# Mutating a nanobody against a Bradyrhizobium ubiquitin-like protease domain

The starting design is a 121-residue nanobody (VHH) set against a ubiquitin-like protease family domain from Bradyrhizobium. All structures and binding effects described here are computed, not measured.

Target sequence: MADFLFLPVNDASATDLNRRGSHWSFLLVDRRVRGRLVAYHYDSVLGYNDRFAATIAERVGANLQDAPISQQRNEYDCGVFVVDGTRALVSRLAAGPQPDLNLRNLVVDRRAL

Starting design: QVQLQESGGGLEQPGGSLRLSCATSGVTFSRSRLGWYRQAPGKQRELVATFVNEYPIKYADFVEGRFTISRDNAKNTVYLQMNGLRPEDTAVYYCHALTLPDDGFRKLHYWGQGTQVTVSS

Numbering is sequential along each chain and follows no antibody scheme. The binder's CDR2 lies against the target's Val45, Tyr48 and the loop from Gln71 to Glu75. CDR3 covers target Leu46 and Gln65 to Pro68, while Arg33 of CDR1 hydrogen-bonds to the backbone of that leucine.

## Round 1: Leu98 to Pro and Asp102 to Gly

In CDR3, Leu98 rests on target Leu46, and Asp102 makes a backbone hydrogen bond to target Arg104. Predicted binding with these mutations worsens sharply, and they are dropped. No reliable pose emerges. Proline restricts the backbone and glycine loosens it, so either could distort the loop.

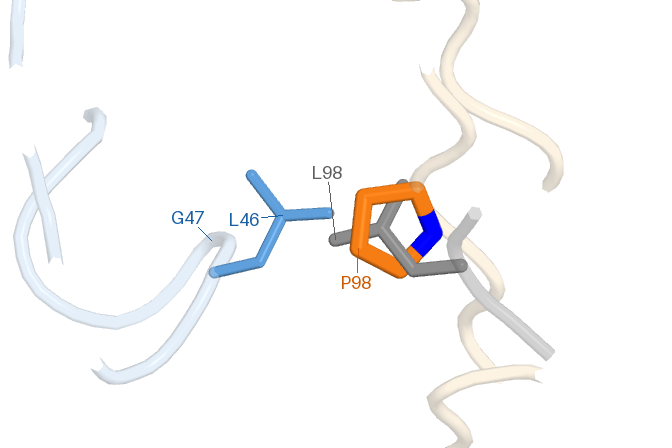
Leu98 to Pro near target Leu46 and Gly47, with the old side chain gray, the new one orange and the target blue. Each close-up shows one of several predicted models, with close polar atoms joined by dashes; only those that persist from model to model count as bonds in the text.

## Round 2: Asn53 to Asp and Tyr55 to Val

Asn53 of CDR2 hydrogen-bonds to the backbone of target Gln72 and touches Arg73; Tyr55 lies along target Arg73, Asn74 and Glu75. Provided both mutations are present, the binder's hold is expected to loosen greatly, so neither is kept. Its placement becomes uncertain, perhaps because aspartate lacks the amide donor or valine the ring's reach.

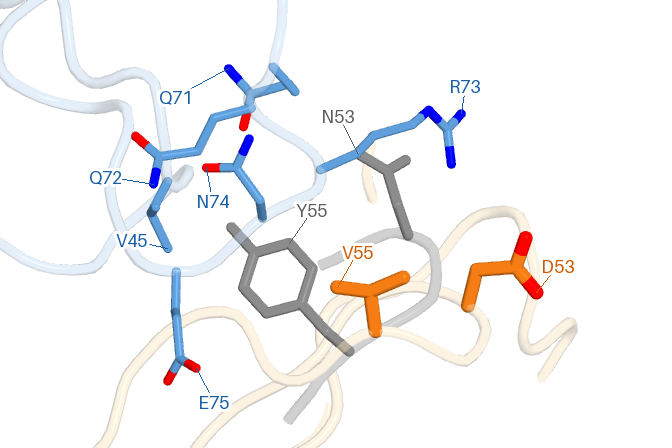
Asn53 to Asp and Tyr55 to Val beside target Val45 and Gln71 to Glu75.

## Round 3: Leu100 to Val and Lys107 to Asn

Leu100 contacts target Leu46 and Pro68. Lys107 leans on Leu46, forms salt bridges with target Asp50 and Asp66, and makes a backbone hydrogen bond to the latter. With these CDR3 mutations, the binder likely ranks far below the best design so far, which stands. There is no dependable pose; lost charge and reduced nonpolar bulk are both plausible causes.

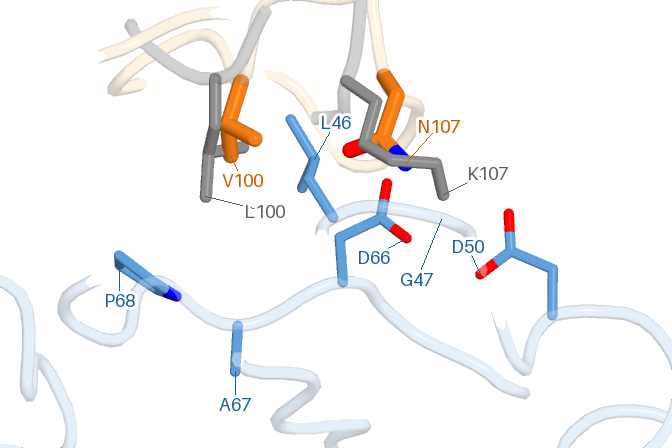
Leu100 to Val and Lys107 to Asn, overlaid on the earlier pose, near target Leu46, Asp50, Asp66 and Pro68.

## Round 4: Ile57 to Leu

Ile57 of CDR2 sits against target Val45 and Tyr48. Modelled affinity is roughly maintained, and the best design so far keeps isoleucine. Leucine touches the same residues, suggesting that this patch accepts either branching pattern.

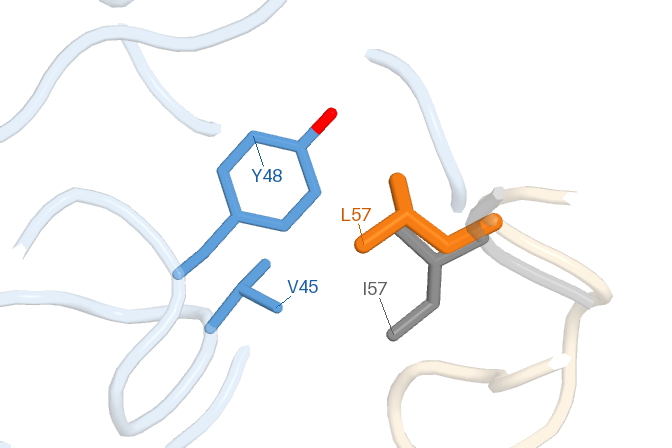
Ile57 to Leu against target Val45 and Tyr48.

## Round 5: Tyr55 to Ser and Thr99 to Glu

Tyr55 spans target Arg73 to Glu75, whereas Thr99 of CDR3 only grazes target Leu46. Computed binding with this pair worsens greatly, and it is discarded. The complex is not convincingly placed. Serine gives up the aromatic surface, and glutamate brings charge near a hydrophobic residue; either may be costly.

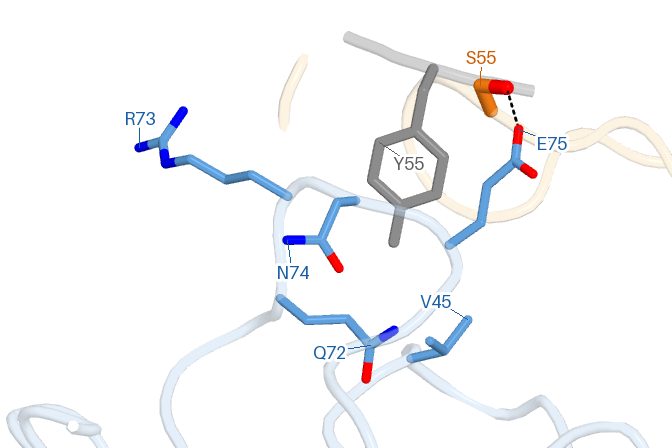
Tyr55 to Ser beside target Val45 and Gln72 to Glu75.

## Round 6: Pro56 to Asn and Gly104 to Ser

The binder's Pro56 (CDR2) brushes target Glu75, and its Gly104 (CDR3) brushes target Pro68. With both replaced, the predicted hold loosens greatly, and the starting design stays. No trustworthy pose is found. Such faint contacts explain little, although proline and glycine both influence loop shape.

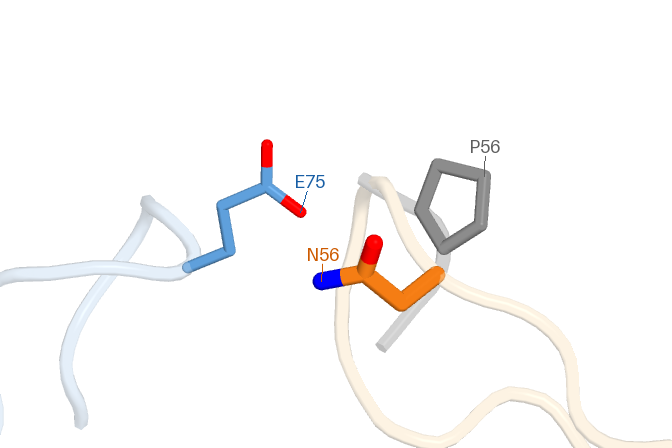
Pro56 to Asn near target Glu75.

## Round 7: Arg31 to Ile and Lys58 to Asp

Arg31 of CDR1 scarcely reaches target Leu46, and Lys58 of CDR2 has no consistent target contact. With these mutations, the binder likely ranks well below the best design so far and is set aside. Its pose is unresolved. The contacts offer no explanation, though the binder does become appreciably more negative.

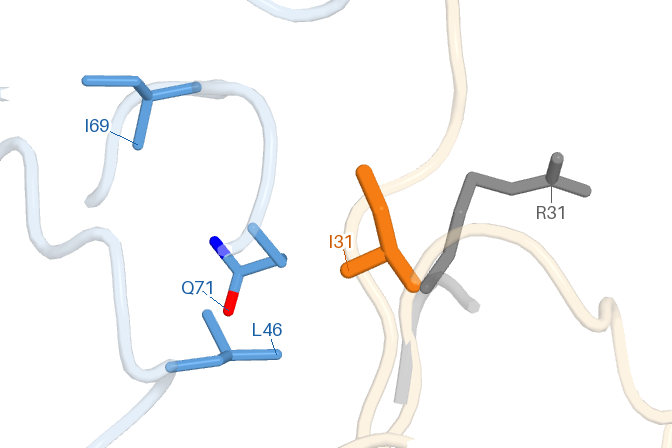
Arg31 to Ile near target Leu46, Ile69 and Gln71.

## Round 8: Arg106 to Asn and Lys107 to Phe

Arg106 of CDR3 skims target Asp66, while Lys107 pairs with both Asp50 and Asp66. Predicted affinity falls steeply, and the mutations are not retained. No reliable pose remains, plausibly because two positive charges disappear beside an acidic patch.

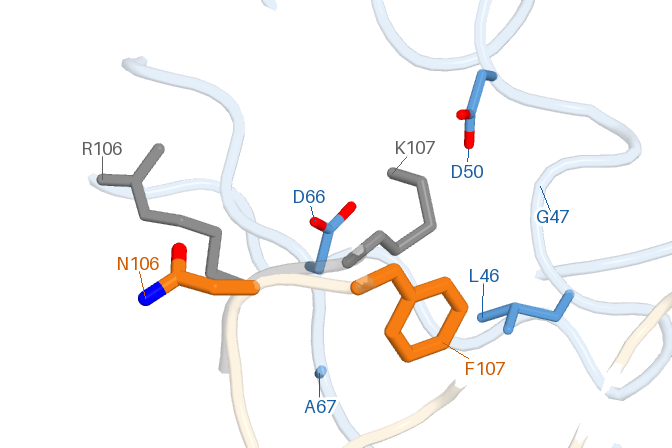
Arg106 to Asn and Lys107 to Phe, overlaid on the earlier pose, near target Leu46, Asp50 and Asp66.

## Round 9: Ser30 to Asp and Leu100 to Ile

Ser30 of CDR1 lightly touches target Gln71 and Arg73; Leu100 rests on target Leu46 and Pro68. Predicted binding with these mutations improves greatly, and this becomes the best design so far.

Asp30 forms a backbone-to-backbone hydrogen bond with target Gln71, and Ile100 adds target Asp66 and Ala67 to the leucine's contacts. Binder Tyr55 gains target Val45, and binder Phe105 exchanges contact with target Gln65 for a backbone hydrogen bond with Asp66. Binder Asp102 loses its backbone bond to target Arg104, and framework Arg71 approaches the like-charged target Arg73. Isoleucine's branching may fit this surface better, and aspartate may suit the nearby arginine, but their contributions cannot be separated.

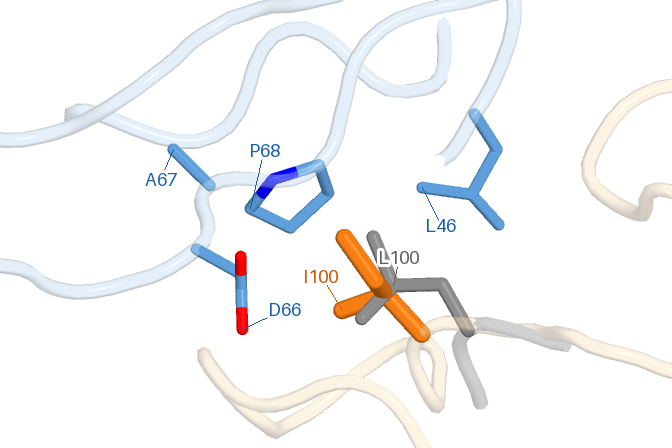
Leu100 to Ile against target Leu46, Asp66, Ala67 and Pro68.

## Round 10: Gly104 to Ser

The binder's Gly104 makes only glancing contact with target Pro68. Provided serine is present, the hold is expected to tighten, and the mutation is carried forward. Ser104 has no consistent target contact, but binder Lys107 now also touches target Gly47. The benefit is probably indirect, perhaps from a less flexible CDR3.

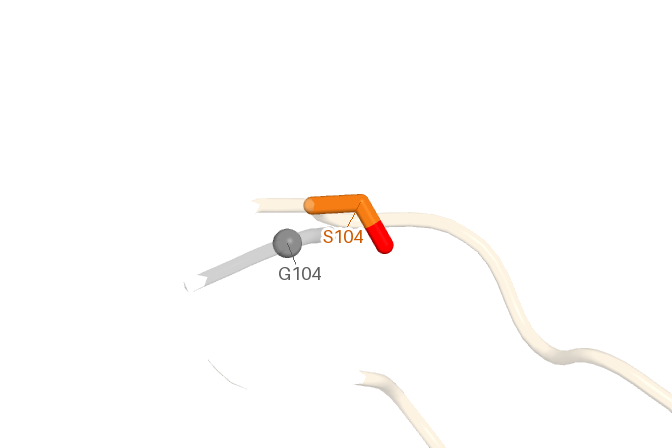
Gly104 to Ser in the binder, with no target residue close enough to be drawn.

## Round 11: Tyr59 to Ser

Tyr59 of CDR2 makes no lasting contact with the target. With serine here, the binder likely ranks far below the best design so far, so tyrosine stays. The pose becomes uncertain. Interface contacts do not explain this; the ring may support the nanobody's own structure.

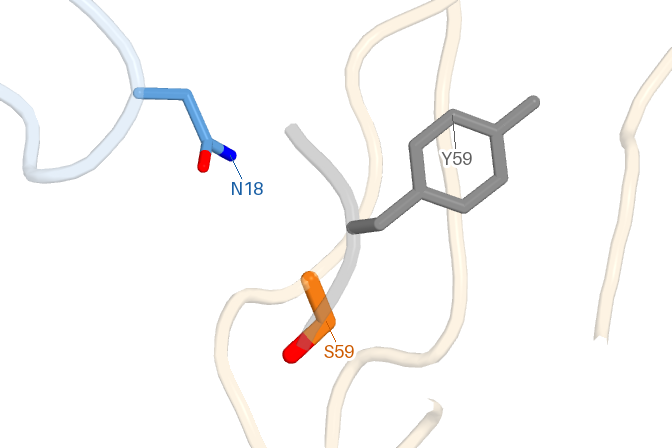
Tyr59 to Ser, overlaid on the earlier pose, with target Asn18.

## Round 12: Asp30 to Ser and Ile100 to Leu

These mutations restore two starting residues while keeping Ser104. Asp30 bonds to the backbone of target Gln71, and Ile100 covers target Leu46 and Asp66 to Pro68. Computed affinity drops sharply, and the reversal is rejected.

Ser30 merely grazes Gln71, and Leu100 reaches only Leu46 and Pro68. Binder Phe105 regains target Gln65, but binder Arg31, Val52 and Tyr55 lose their packing against target Arg104, Gln71 and Val45, respectively. The Asp30–Ile100 pair thus appears to seat the whole interface. Because Ser104 alone still permits a pose, Asn56 becomes the likelier culprit in round 6.

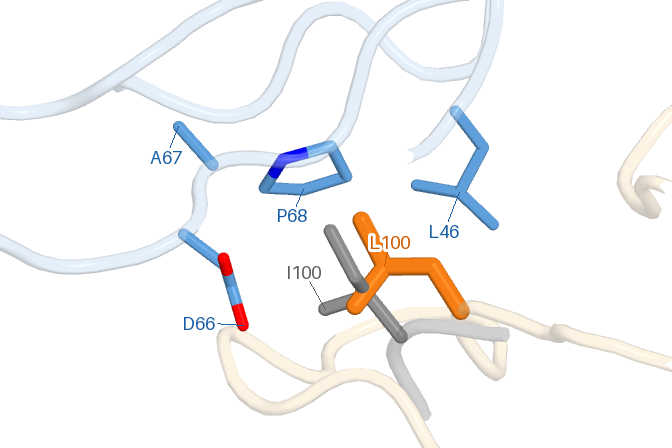
Ile100 to Leu against target Leu46, Asp66, Ala67 and Pro68.

## Round 13: Val52 to Leu and Asn53 to Glu

In CDR2, Val52 rests on target Gln71, while Asn53 touches target Arg73 and hydrogen-bonds to the backbones of Gln71 and Gln72. Modelled binding with this pair worsens greatly, and neither is adopted. No credible pose results. Longer side chains may crowd the loop, and glutamate, like aspartate earlier, lacks the amide donor.

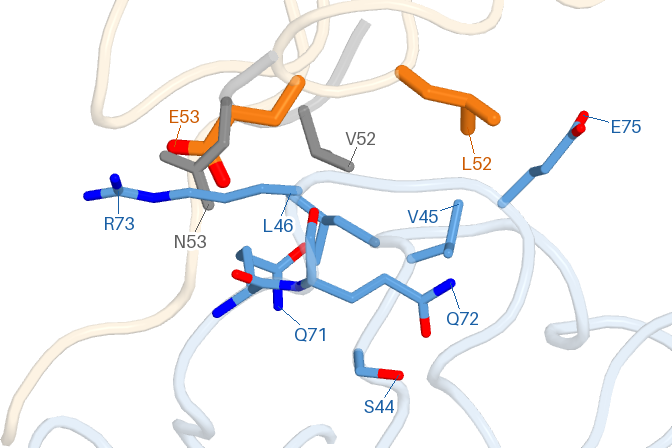
Val52 to Leu and Asn53 to Glu near target Val45 and Gln71 to Arg73.

## Round 14: Arg31 to Phe and Tyr55 to Leu

Binder Arg31 now lies against target Arg104 despite their like charges, and Tyr55 contacts target Val45, Asn74 and Glu75. With both mutations present, the hold is predicted to loosen greatly, and they are dropped. The binder cannot be reliably placed. Leucine may substitute poorly for a flat ring, though Phe31 could also be responsible.

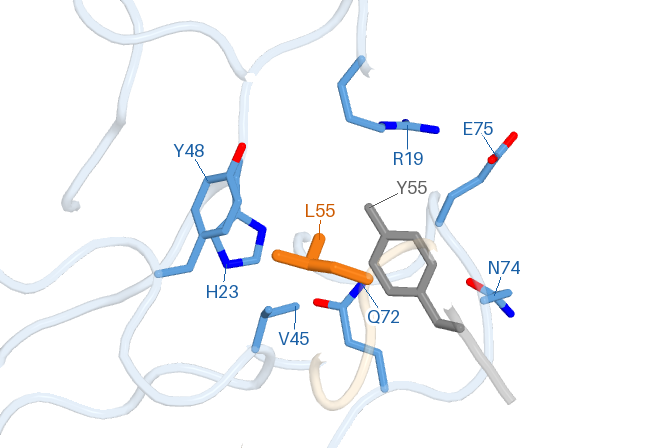
Tyr55 to Leu, overlaid on the earlier pose, near target Val45, Tyr48, Asn74 and Glu75.

## Round 15: Lys107 to Gln

Lys107 lies over target Leu46 and Gly47 and bridges Asp50 and Asp66. With glutamine, the binder likely ranks far below the best design so far, and lysine is retained. Gln107 hydrogen-bonds to both aspartates and touches Asp66, but loses the salt bridges and the contacts with Leu46 and Gly47. Binder Glu54 also loses its salt bridge to target Arg73. Together with the asparagine and phenylalanine variants, this suggests the site needs positive charge on a long side chain.

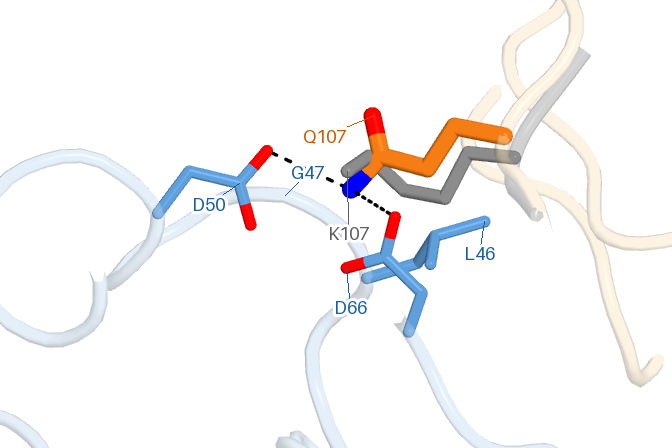
Lys107 to Gln among target Leu46, Gly47, Asp50 and Asp66.

## Round 16: Arg31 to His and Phe105 to Val

Binder Arg31 abuts target Arg104, and Phe105 of CDR3 nestles among target Tyr40, Asp66 to Pro68, Leu101 and Asn102. Predicted affinity is about the same, and the best design so far is unchanged. His31 stays against Arg104 and hydrogen-bonds to its backbone. Val105 keeps the backbone bond with Asp66 but packs only against Gln65, while binder Tyr55 regains target Arg73. Relieved repulsion may offset the lost packing, or the ring may matter less than its contacts imply.

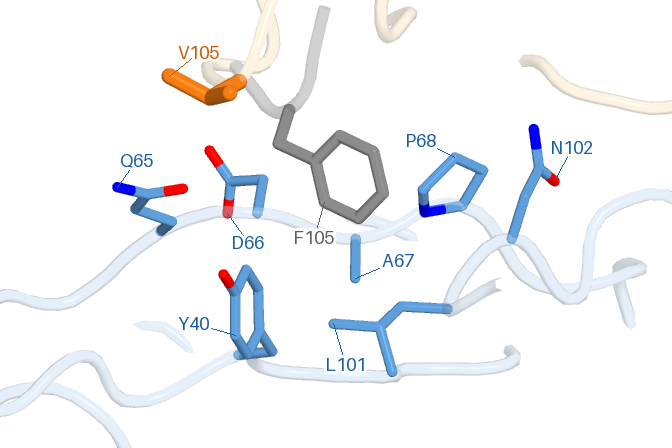
Phe105 to Val near target Tyr40, Gln65 to Pro68, Leu101 and Asn102.

## The final design and what the target favors

The best design overall carries Ser30 to Asp, Leu100 to Ile and Gly104 to Ser. Its predicted binding is far better than the start's, with a confidently modelled interface.

Final design: QVQLQESGGGLEQPGGSLRLSCATSGVTFDRSRLGWYRQAPGKQRELVATFVNEYPIKYADFVEGRFTISRDNAKNTVYLQMNGLRPEDTAVYYCHALTIPDDSFRKLHYWGQGTQVTVSS

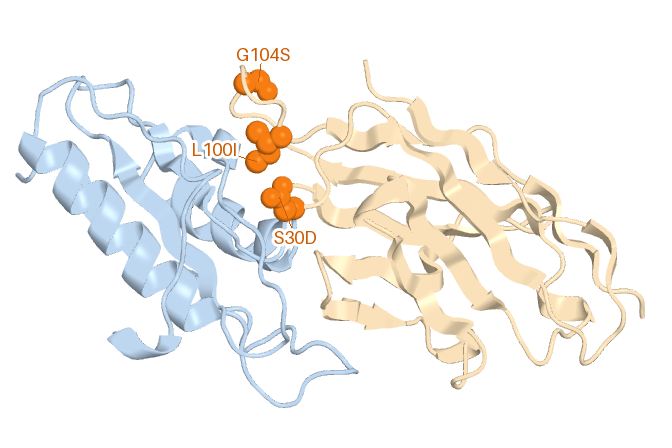
The final complex, with the target pale blue, the binder pale orange and the side chains that differ from the start as orange spheres.

The predictions favor a long, positive side chain at binder position 107, reaching target Asp50 and Asp66; neutral hydrogen bonding appears insufficient. They favor Ile100, over target Leu46 and Asp66 to Pro68, together with Asp30 beside target Gln71. Serine is preferred at binder position 104, and position 57 accepts isoleucine or leucine against target Val45 and Tyr48.

Along the target's Gln71 to Glu75 loop, the predictions support keeping the binder's Asn53 amide and Tyr55 ring, although both are tested only in paired mutations. Phe105 packs broadly but can give way to valine when His31 accompanies it. The predictions argue against neutralizing Lys107, making CDR2 more acidic, adding or removing loop prolines, and shrinking Tyr59, which seems to matter even without steady target contact.